# Varying a minibinder against a Bacteroides TIGR02646 family protein

A loop histidine stands out on the target, a TIGR02646 family protein from Bacteroides, where it meets the third helix of a 63-residue minibinder.

Target sequence: MKKIDKDLAVIPPSLVIGDDKLTHQRRLELIAKKHYINEAPYNDRYKTDDIRDRLVRIYNNKCAFCEQKVEQYHIEHFRPKQIYYWLAYSWDNLLLACHYCNNYKGINFAIKGKRAKCPNTKDLKNINTISSSKYNLQEQPKLINPEQSDPSPYLIFEKDGKITSDNDDYKYTIDICRIDRKYLNDGRKKHY

Starting binder: LADKKFKSAKDAFEFVKKYVEENLSPEKQKWYKRLLELAMEEADSDEHAIHIIRDLLKKALKE

The predicted pose of the binder on its target:
């Protein structure tokens, strides 16, 4: 895990807010339903080429959590779309992740503060940045977002390739994404 | 089984809990039970919880 620089001021075209924008229409439909829909056309709206290509560039084709080169990448949600259905198509909520980190993470998203609720539909103008600008302070998530903080001071790399931390939030993140799994430890041993 | 209709979040919870207890390893049972509890605690409504739990069932059927 290392610091990722994402420009939140430059929104992928498919995520631009507007009444005539397809992705925004699908977002409004999920909000009206009050849950995420894991079927077409909803489950492909965050996987458009403009989003994918930009995430691949930003992450250098590597997983946000384990840094493995991604051959079967997933566009992952920092805040799980199943709980935070109104953030399913939010730019600051989309990461590049490998299949294993995506699968182990699931909908795990422990917080230390108060869970955010779906906003009023009149209050969606900042939906592409609200996760980082508002919810991080309110919720105090245990899952580390490498786009929002530099992980390097908190990660301990051992000569046997193990990754650990003395920080409780980094411990949670390593455990939930299983970044300490043997395959990854063996890979780090070669480089660290 | 993936198409099963649930009358309530509680029914969905108990169904998937029983399924994972009967069919999955102890490690996977712990993972699914934690997420089933999260779904009940954090969903906005009974319908929201049902949809989270249905997605968990779909995942569990592929294990």
């Amino acid at each position: 895990m290392k610091k990722i620089d994402k420009d939140l001021a430059v929104i992928p075209p498919s995520l631009v807010i507007g009444d005539d924008k397809l992705t925004h229409q699908r977002r409004l439909e999920l909000i009206a339903k009050k849950h995420y829909i894991n079927e077409a056309p909803y489950n492909d709206r965050y996987k458009t080429d403009d989003i994918r290509d930009r995430l691949v560039r930003i992450y250098n084709n590597k997983c946000a959590f384990c840094e493995q080169k991604v051959e079967q990448y997933h566009i992952e949600h920092f805040r799980p779309k199943q709980i935070y259905y109104w953030l399913a198509y939010s730019w600051d909520n989309l990461l590049l992740a490998c299949h294993y980190c995506n699968n182990y993470k699931g909908i795990n998203f422990a917080i230390k503060g108060k869970r955010a609720k779906c906003p009023n539909t009149k209050d969606l103008k900042n939906i592409n940045t609200i996760s980082s600008s508002k919810y991080n302070l309110q919720e105090q998530p245990k899952l580390i977002n490498p786009e929002q903080s530099d992980p390097s001071p908190y990660l301990i790399f051992e000569k046997d390739g193990k990754i650990t931390s003395d920080n409780d939030d980094y411990k949670y993140t390593i455990d939930i994404c299983r970044i300490d799994r043997k395959y990854l430890n063996d890979g780090r041993k070669k480089h660290y | 089984l993936a198409d099963k209709k649930f009358k309530s979040a509680k029914d969905a919870f108990e169904f998937v809990k029983k399924y994972v207890e009967e069919n999955l390893s102890p490690e996977k049972q712990k993972w699914y039970k934690r997420l089933l509890e999260l779904a009940m605690e954090e969903a906005d409504s009974d319908e929201h919880a049902i949809h989270i739990i249905r997605d968990l069932l779909k995942k569990a059927l592929k294990e």

That histidine is H35. Binder helix 3 also reaches target Q82, I83 and Y85, while helix 2 runs along target Y104 to N108. Every structure and effect on binding described here comes from calculation, with nothing measured at the bench. Each variant is compared with the reference, the best design so far, which is initially the starting binder. All changes are in the binder.

## 1. L35->Y, H51->K

The predicted effect is strongly negative. In the reference, L35 rests against target I107 and N108, and H51 hydrogen-bonds to target H35. The variant cannot be placed reliably, so crowding by tyrosine and a poor fit for lysine are only possible explanations.

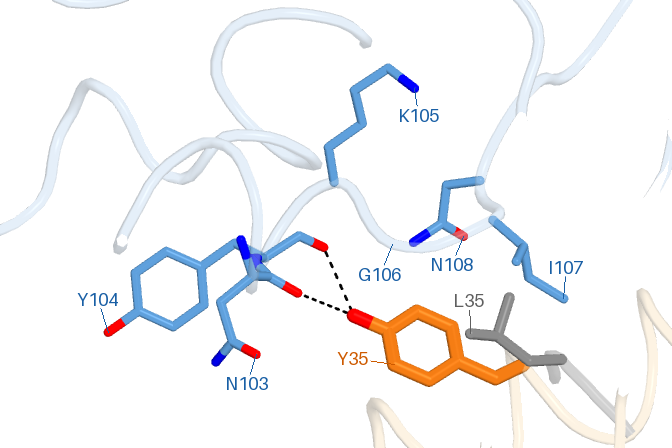
L35->Y beside target N103 to N108, with the old side chain gray, the new one orange and target residues blue. Only one of the repeated predictions is pictured each time, with dashes for its possible hydrogen bonds; the discussion ignores those that don't recur across predictions.

## 2. E47->R, D55->N, K59->E

These changes have a negative predicted effect, and the binder sits differently. R47 gives up the contact with target H35, position 55 moves from target N38 to I176, and position 59 trades a hydrogen bond to target N103 for a salt bridge with K142 and contacts with A110 and Y172. The altered charges may favor this other placement.

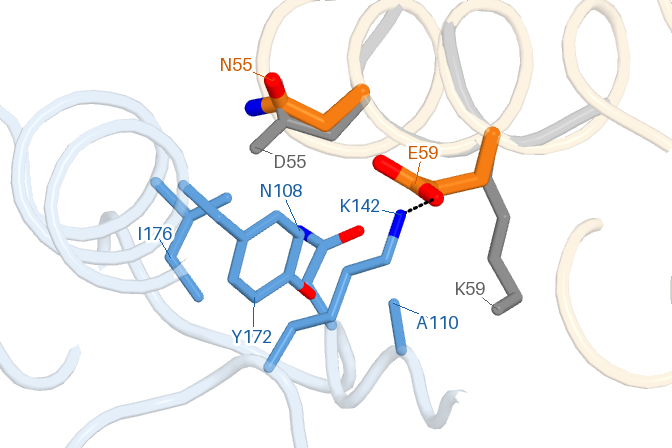
K59->E and D55->N near target A110, K142, Y172 and I176, with the old binder laid onto the new pose.

## 3. E42->N, H48->I, I52->S

Here the predicted effect is strongly negative, and no dependable binding mode emerges. The changes remove the charge that pairs with target R115, the ring that hydrogen-bonds to the target Q82 backbone, and a nonpolar contact with Q82. Any of these could contribute.

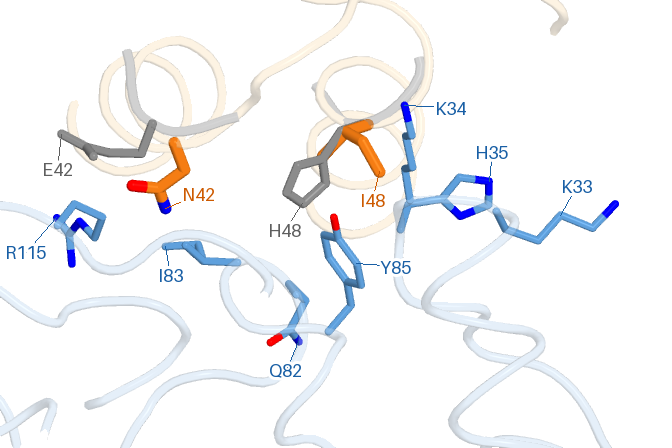
E42->N and H48->I near target H35, Q82, Y85 and R115, with the variant laid onto the earlier pose.

## 4. L35->F, H48->K

This pair also has a large negative predicted effect. Phenylalanine adds bulk where leucine meets target I107, and flexible lysine replaces a ring lying among target H35, I83 and Y85. The modelled complex is too uncertain to show which matters.

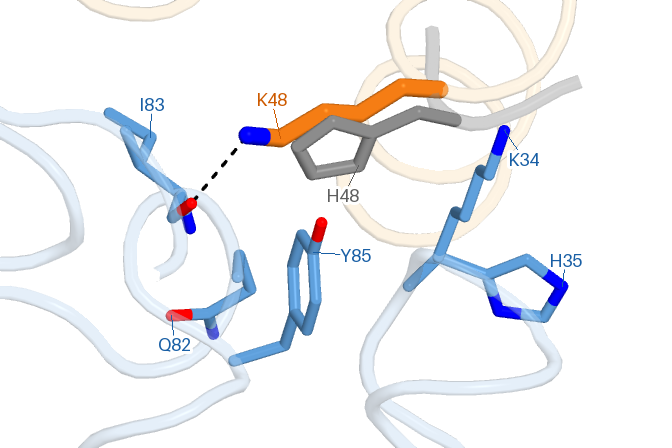
H48->K among target H35, Q82, I83 and Y85.

## 5. H51->F, I52->V

The predicted effect is positive, and both changes enter the reference. F51 stays against target H35 without the hydrogen bond, and V52 reaches target I83 as well as Q82. Helix 2 contacts shift too: W31 gains packing against target Y104, while L38 leaves target I83 and I107 for N108. A better overall fit is plausible, though neither change is isolated.

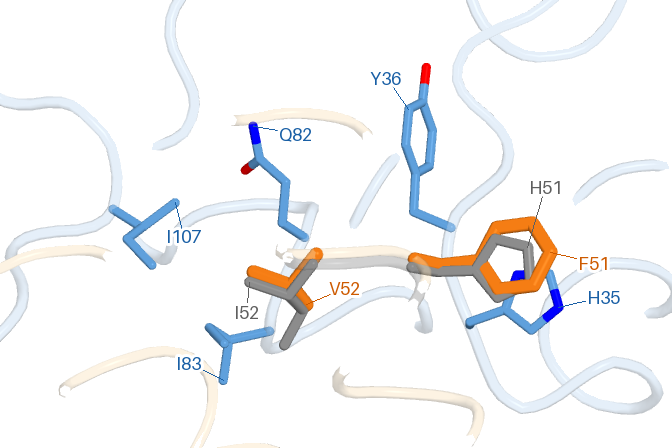
I52->V and H51->F with target H35, Y36, Q82, I83 and I107.

## 6. W31->Y, R34->I

A strongly negative effect is predicted, with the binder's placement unresolved. Reference W31 lies against target Y104 and G106 and hydrogen-bonds to the Y104 backbone, whereas R34 only grazes target N108. Loss of the indole, with its broad face and NH donor, seems the likelier cause.

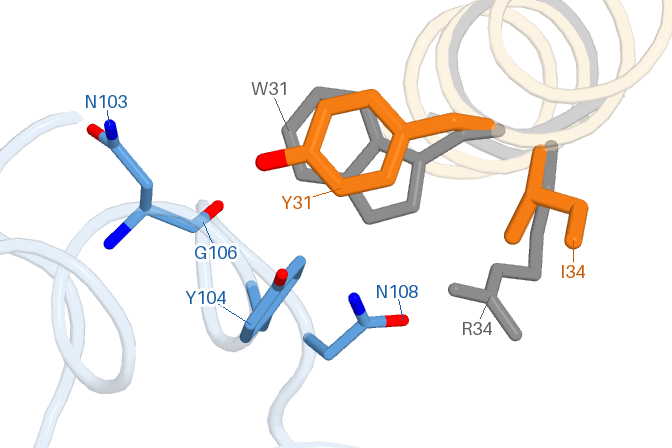
W31->Y and R34->I near target Y104, G106 and N108, with the variant laid onto the earlier pose.

## 7. F51->N, L56->F

The predicted effect is again strongly negative. Asparagine replaces the ring facing target H35, and phenylalanine enlarges a side chain that has no consistent target contact. With no trustworthy model of the complex, the contacts cannot explain the result.

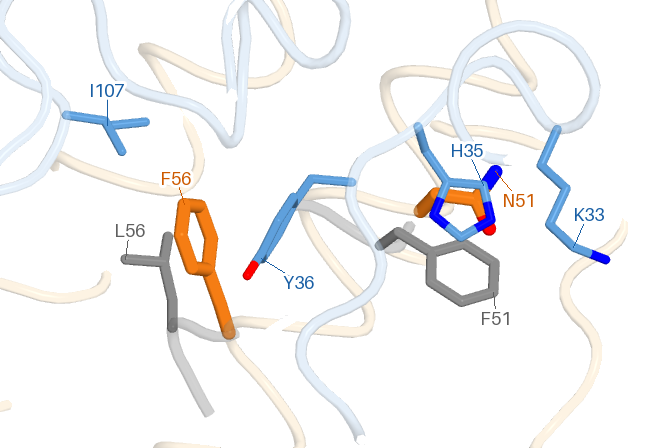
F51->N and L56->F with target K33, H35, Y36 and I107.

## 8. E47->A, V52->I

Together these have a strongly negative predicted effect. A47 scarcely reaches target H35, and I52 keeps target Q82 but loses I83. Binder W31 loses its hydrogen bond and packing with target Y104, and L38 parts from target N108. New hydrogen bonds from D44 and H48 to the target apparently fail to compensate.

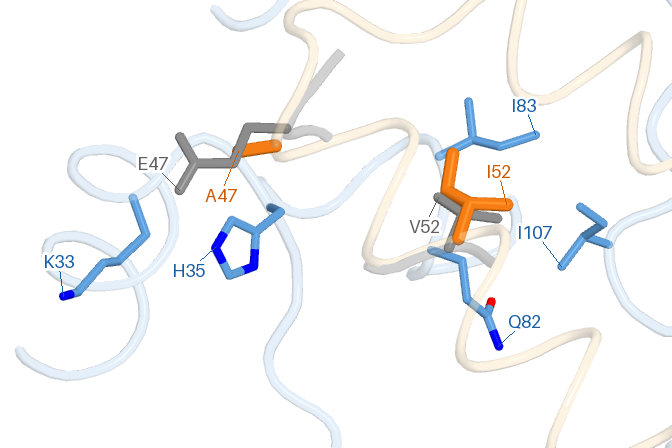
V52->I and E47->A with target H35, Q82 and I83.

## 9. L35->Q, F51->N, L56->F

The predicted effect is strongly positive, and the reference takes on all three changes. Q35 hydrogen-bonds to the backbone of target I107, where leucine offers only packing. N51 hydrogen-bonds to target H35, and both F56 and L38 settle against target I107, although a few contacts elsewhere lapse.

This variant differs from variant 7 only by L35->Q, so glutamine makes the difference in this background. Its amide may hold helix 2 against the target loop, allowing the other contacts to form.

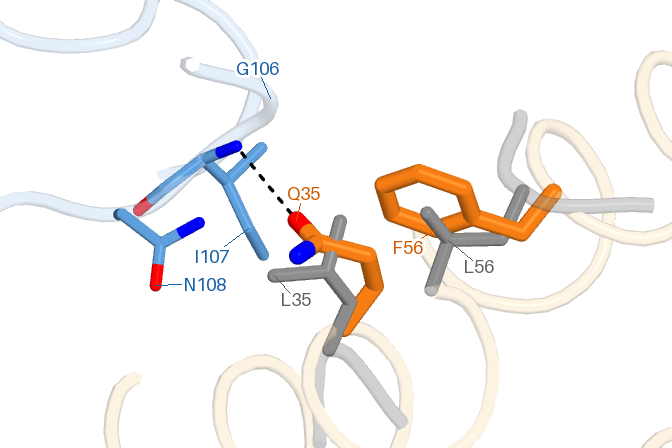
L35->Q and L56->F beside target G106, I107 and N108.

## 10. E42->F, E47->K, H48->L

The predicted effect is neutral, and the reference stands. F42 gives up the salt bridge with target R115 but adds contact with F109. K47 hydrogen-bonds to the target K33 backbone. L48 retains target H35 and Y85 while losing I83 and the bond to Q82. Elsewhere, new backbone hydrogen bonds accompany loss of the D44 salt bridge with target K117, so gains and losses may cancel.

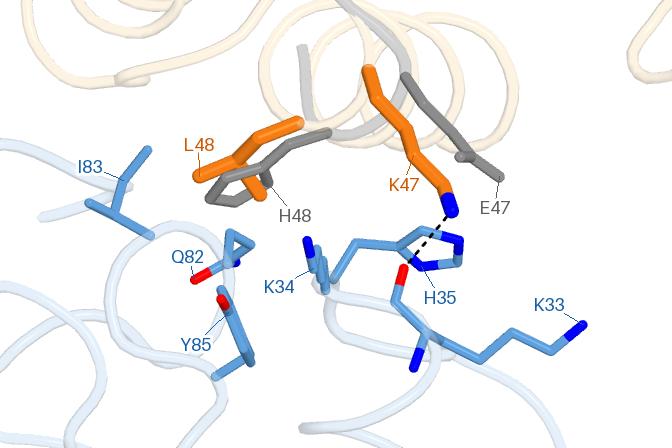
H48->L and E47->K with target K33, H35, Q82, I83 and Y85.

## 11. Q35->L, V52->L

For this pair the predicted effect is strongly negative, with no reliable docked arrangement. Leucine's side chain cannot hydrogen-bond to the target I107 backbone. That reversion alone recreates variant 7, so the influence of V52->L beside target Q82 remains unclear.

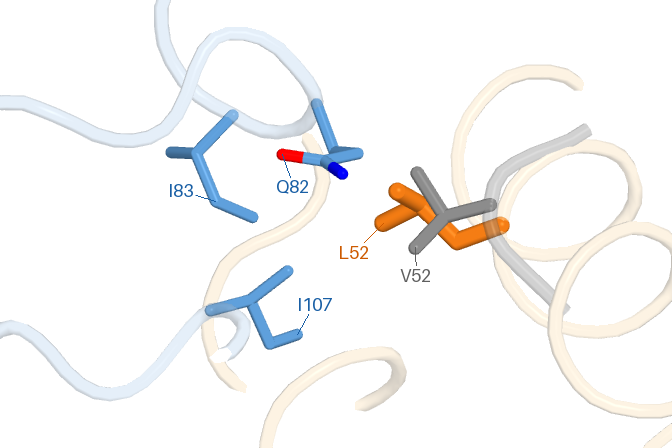
V52->L beside target Q82, I83 and I107.

## 12. L38->N, E47->Y, D55->N

A large negative effect is predicted, and the binder finds no convincing position. Polar asparagine may be a poor substitute for leucine against target I107, but the acidic side chains facing target H35 and N38 are also gone.

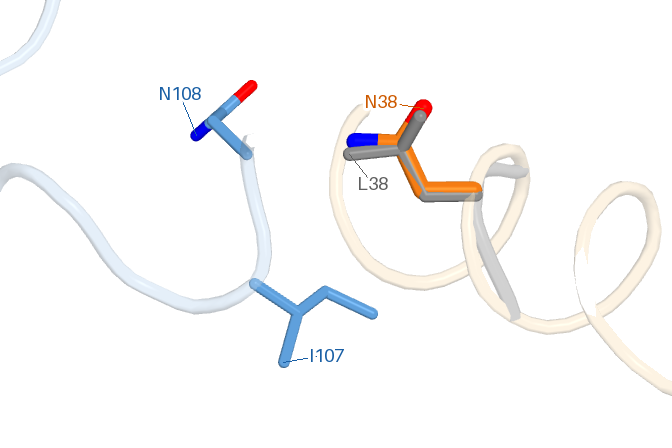
L38->N near target I107 and N108, with the variant laid onto the earlier pose.

## 13. R34->S, H48->I

The predicted effect is negative. S34 loses a marginal contact with target N108, I48 loses target I83 and the Q82 backbone bond, and W31 comes away from target G106. L48 gives up the same contacts as I48 in neutral variant 10, so isoleucine's branching or the accompanying changes may account for the difference.

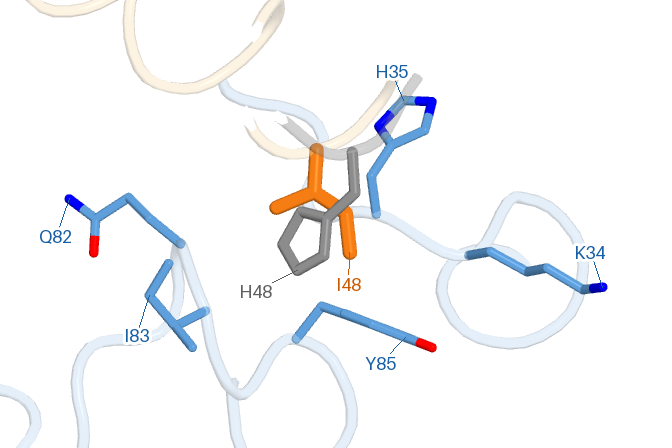
H48->I among target H35, Q82, I83 and Y85.

## 14. Q35->A, L38->V, N51->S

Shortening these side chains has a strongly negative predicted effect. A35 and V38 still touch target I107, and S51 still touches target H35, but the hydrogen bonds to both partners disappear. So do the contact with target N108 and the salt bridge to K117. Reach and polar pairing both appear to matter.

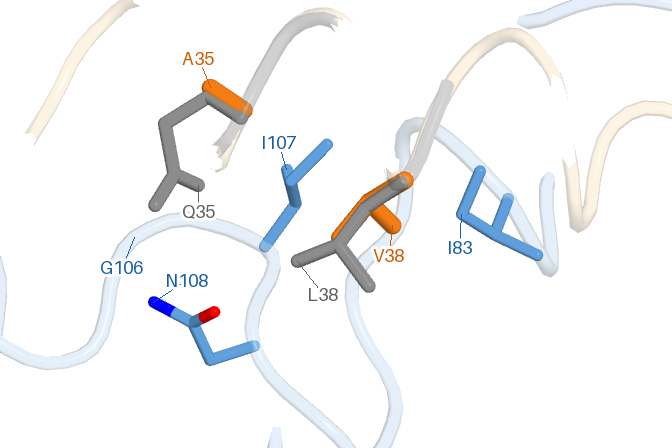
L38->V and Q35->A with target I83, G106, I107 and N108.

## 15. E27->Q, L38->S, V52->D

The effect is predicted to be strongly negative, leaving the complex poorly defined. Q27 lacks the charge to pair with target R178, S38 offers little surface to target I107, and D52 brings a charge to a packing position beside target Q82. Their separate costs are unknown.

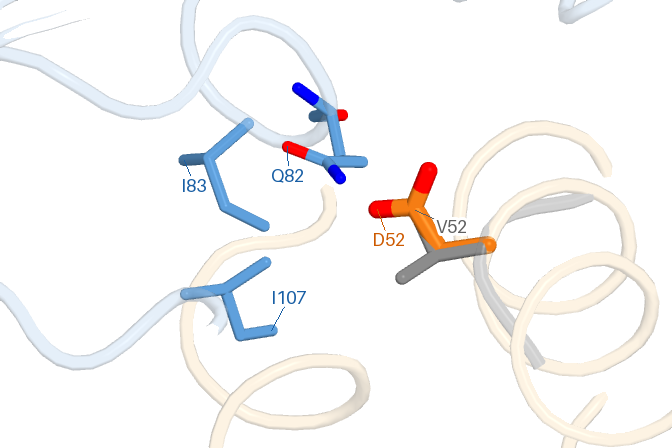
V52->D near target Q82, I83 and I107, with the variant laid onto the earlier pose.

## 16. A39->G, E47->D, D55->E

With an essentially neutral predicted effect, these changes are not kept. Position 39 still only brushes target I107. The longer E55 keeps target N38 and adds a hydrogen bond to Q82, perhaps offsetting D47's fainter contact with target H35 and the lost salt bridge to target K117.

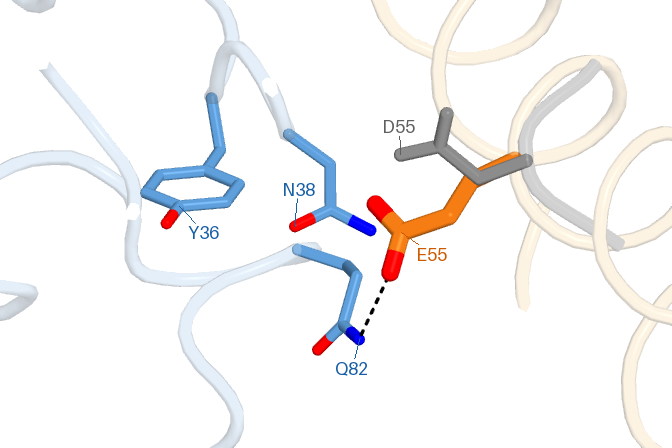
D55->E with target Y36, N38 and Q82.

## The resulting design

Variant 9 is the best overall, with predicted binding far better than the start and a confidently modelled interface. It carries L35->Q, H51->N, I52->V and L56->F.

Final binder: LADKKFKSAKDAFEFVKKYVEENLSPEKQKWYKRQLELAMEEADSDEHAINVIRDFLKKALKE

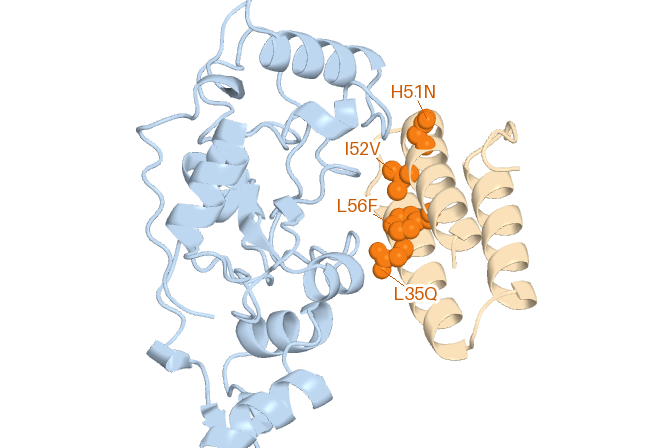
The final complex, with the target pale blue, the binder pale orange and side chains that differ from the start as orange spheres.

## What this target wants

On binder helix 2, the predictions favor side chains that hydrogen-bond to target backbone: W31 to Y104 and Q35 to I107. The glutamine has the most direct support, in the company of N51 and F56. Nonpolar L38 and F56 cover target I107.

On helix 3, the favored set is H48 among target H35, Q82, I83 and Y85, an amide at 51 bonding to target H35, and a compact valine at 52. Acidic E27, E42 and D44 pair with target R178, R115 and K117, respectively. The last two salt bridges, like H48 and E47, can be given up without net predicted loss when other contacts form.

The predictions disfavor combinations that replace W31, put small or polar residues at 38, put polar residues at 52, or remove the amide from 35. Most of these preferences are inferred from changes made together, so they may depend on the neighboring residues.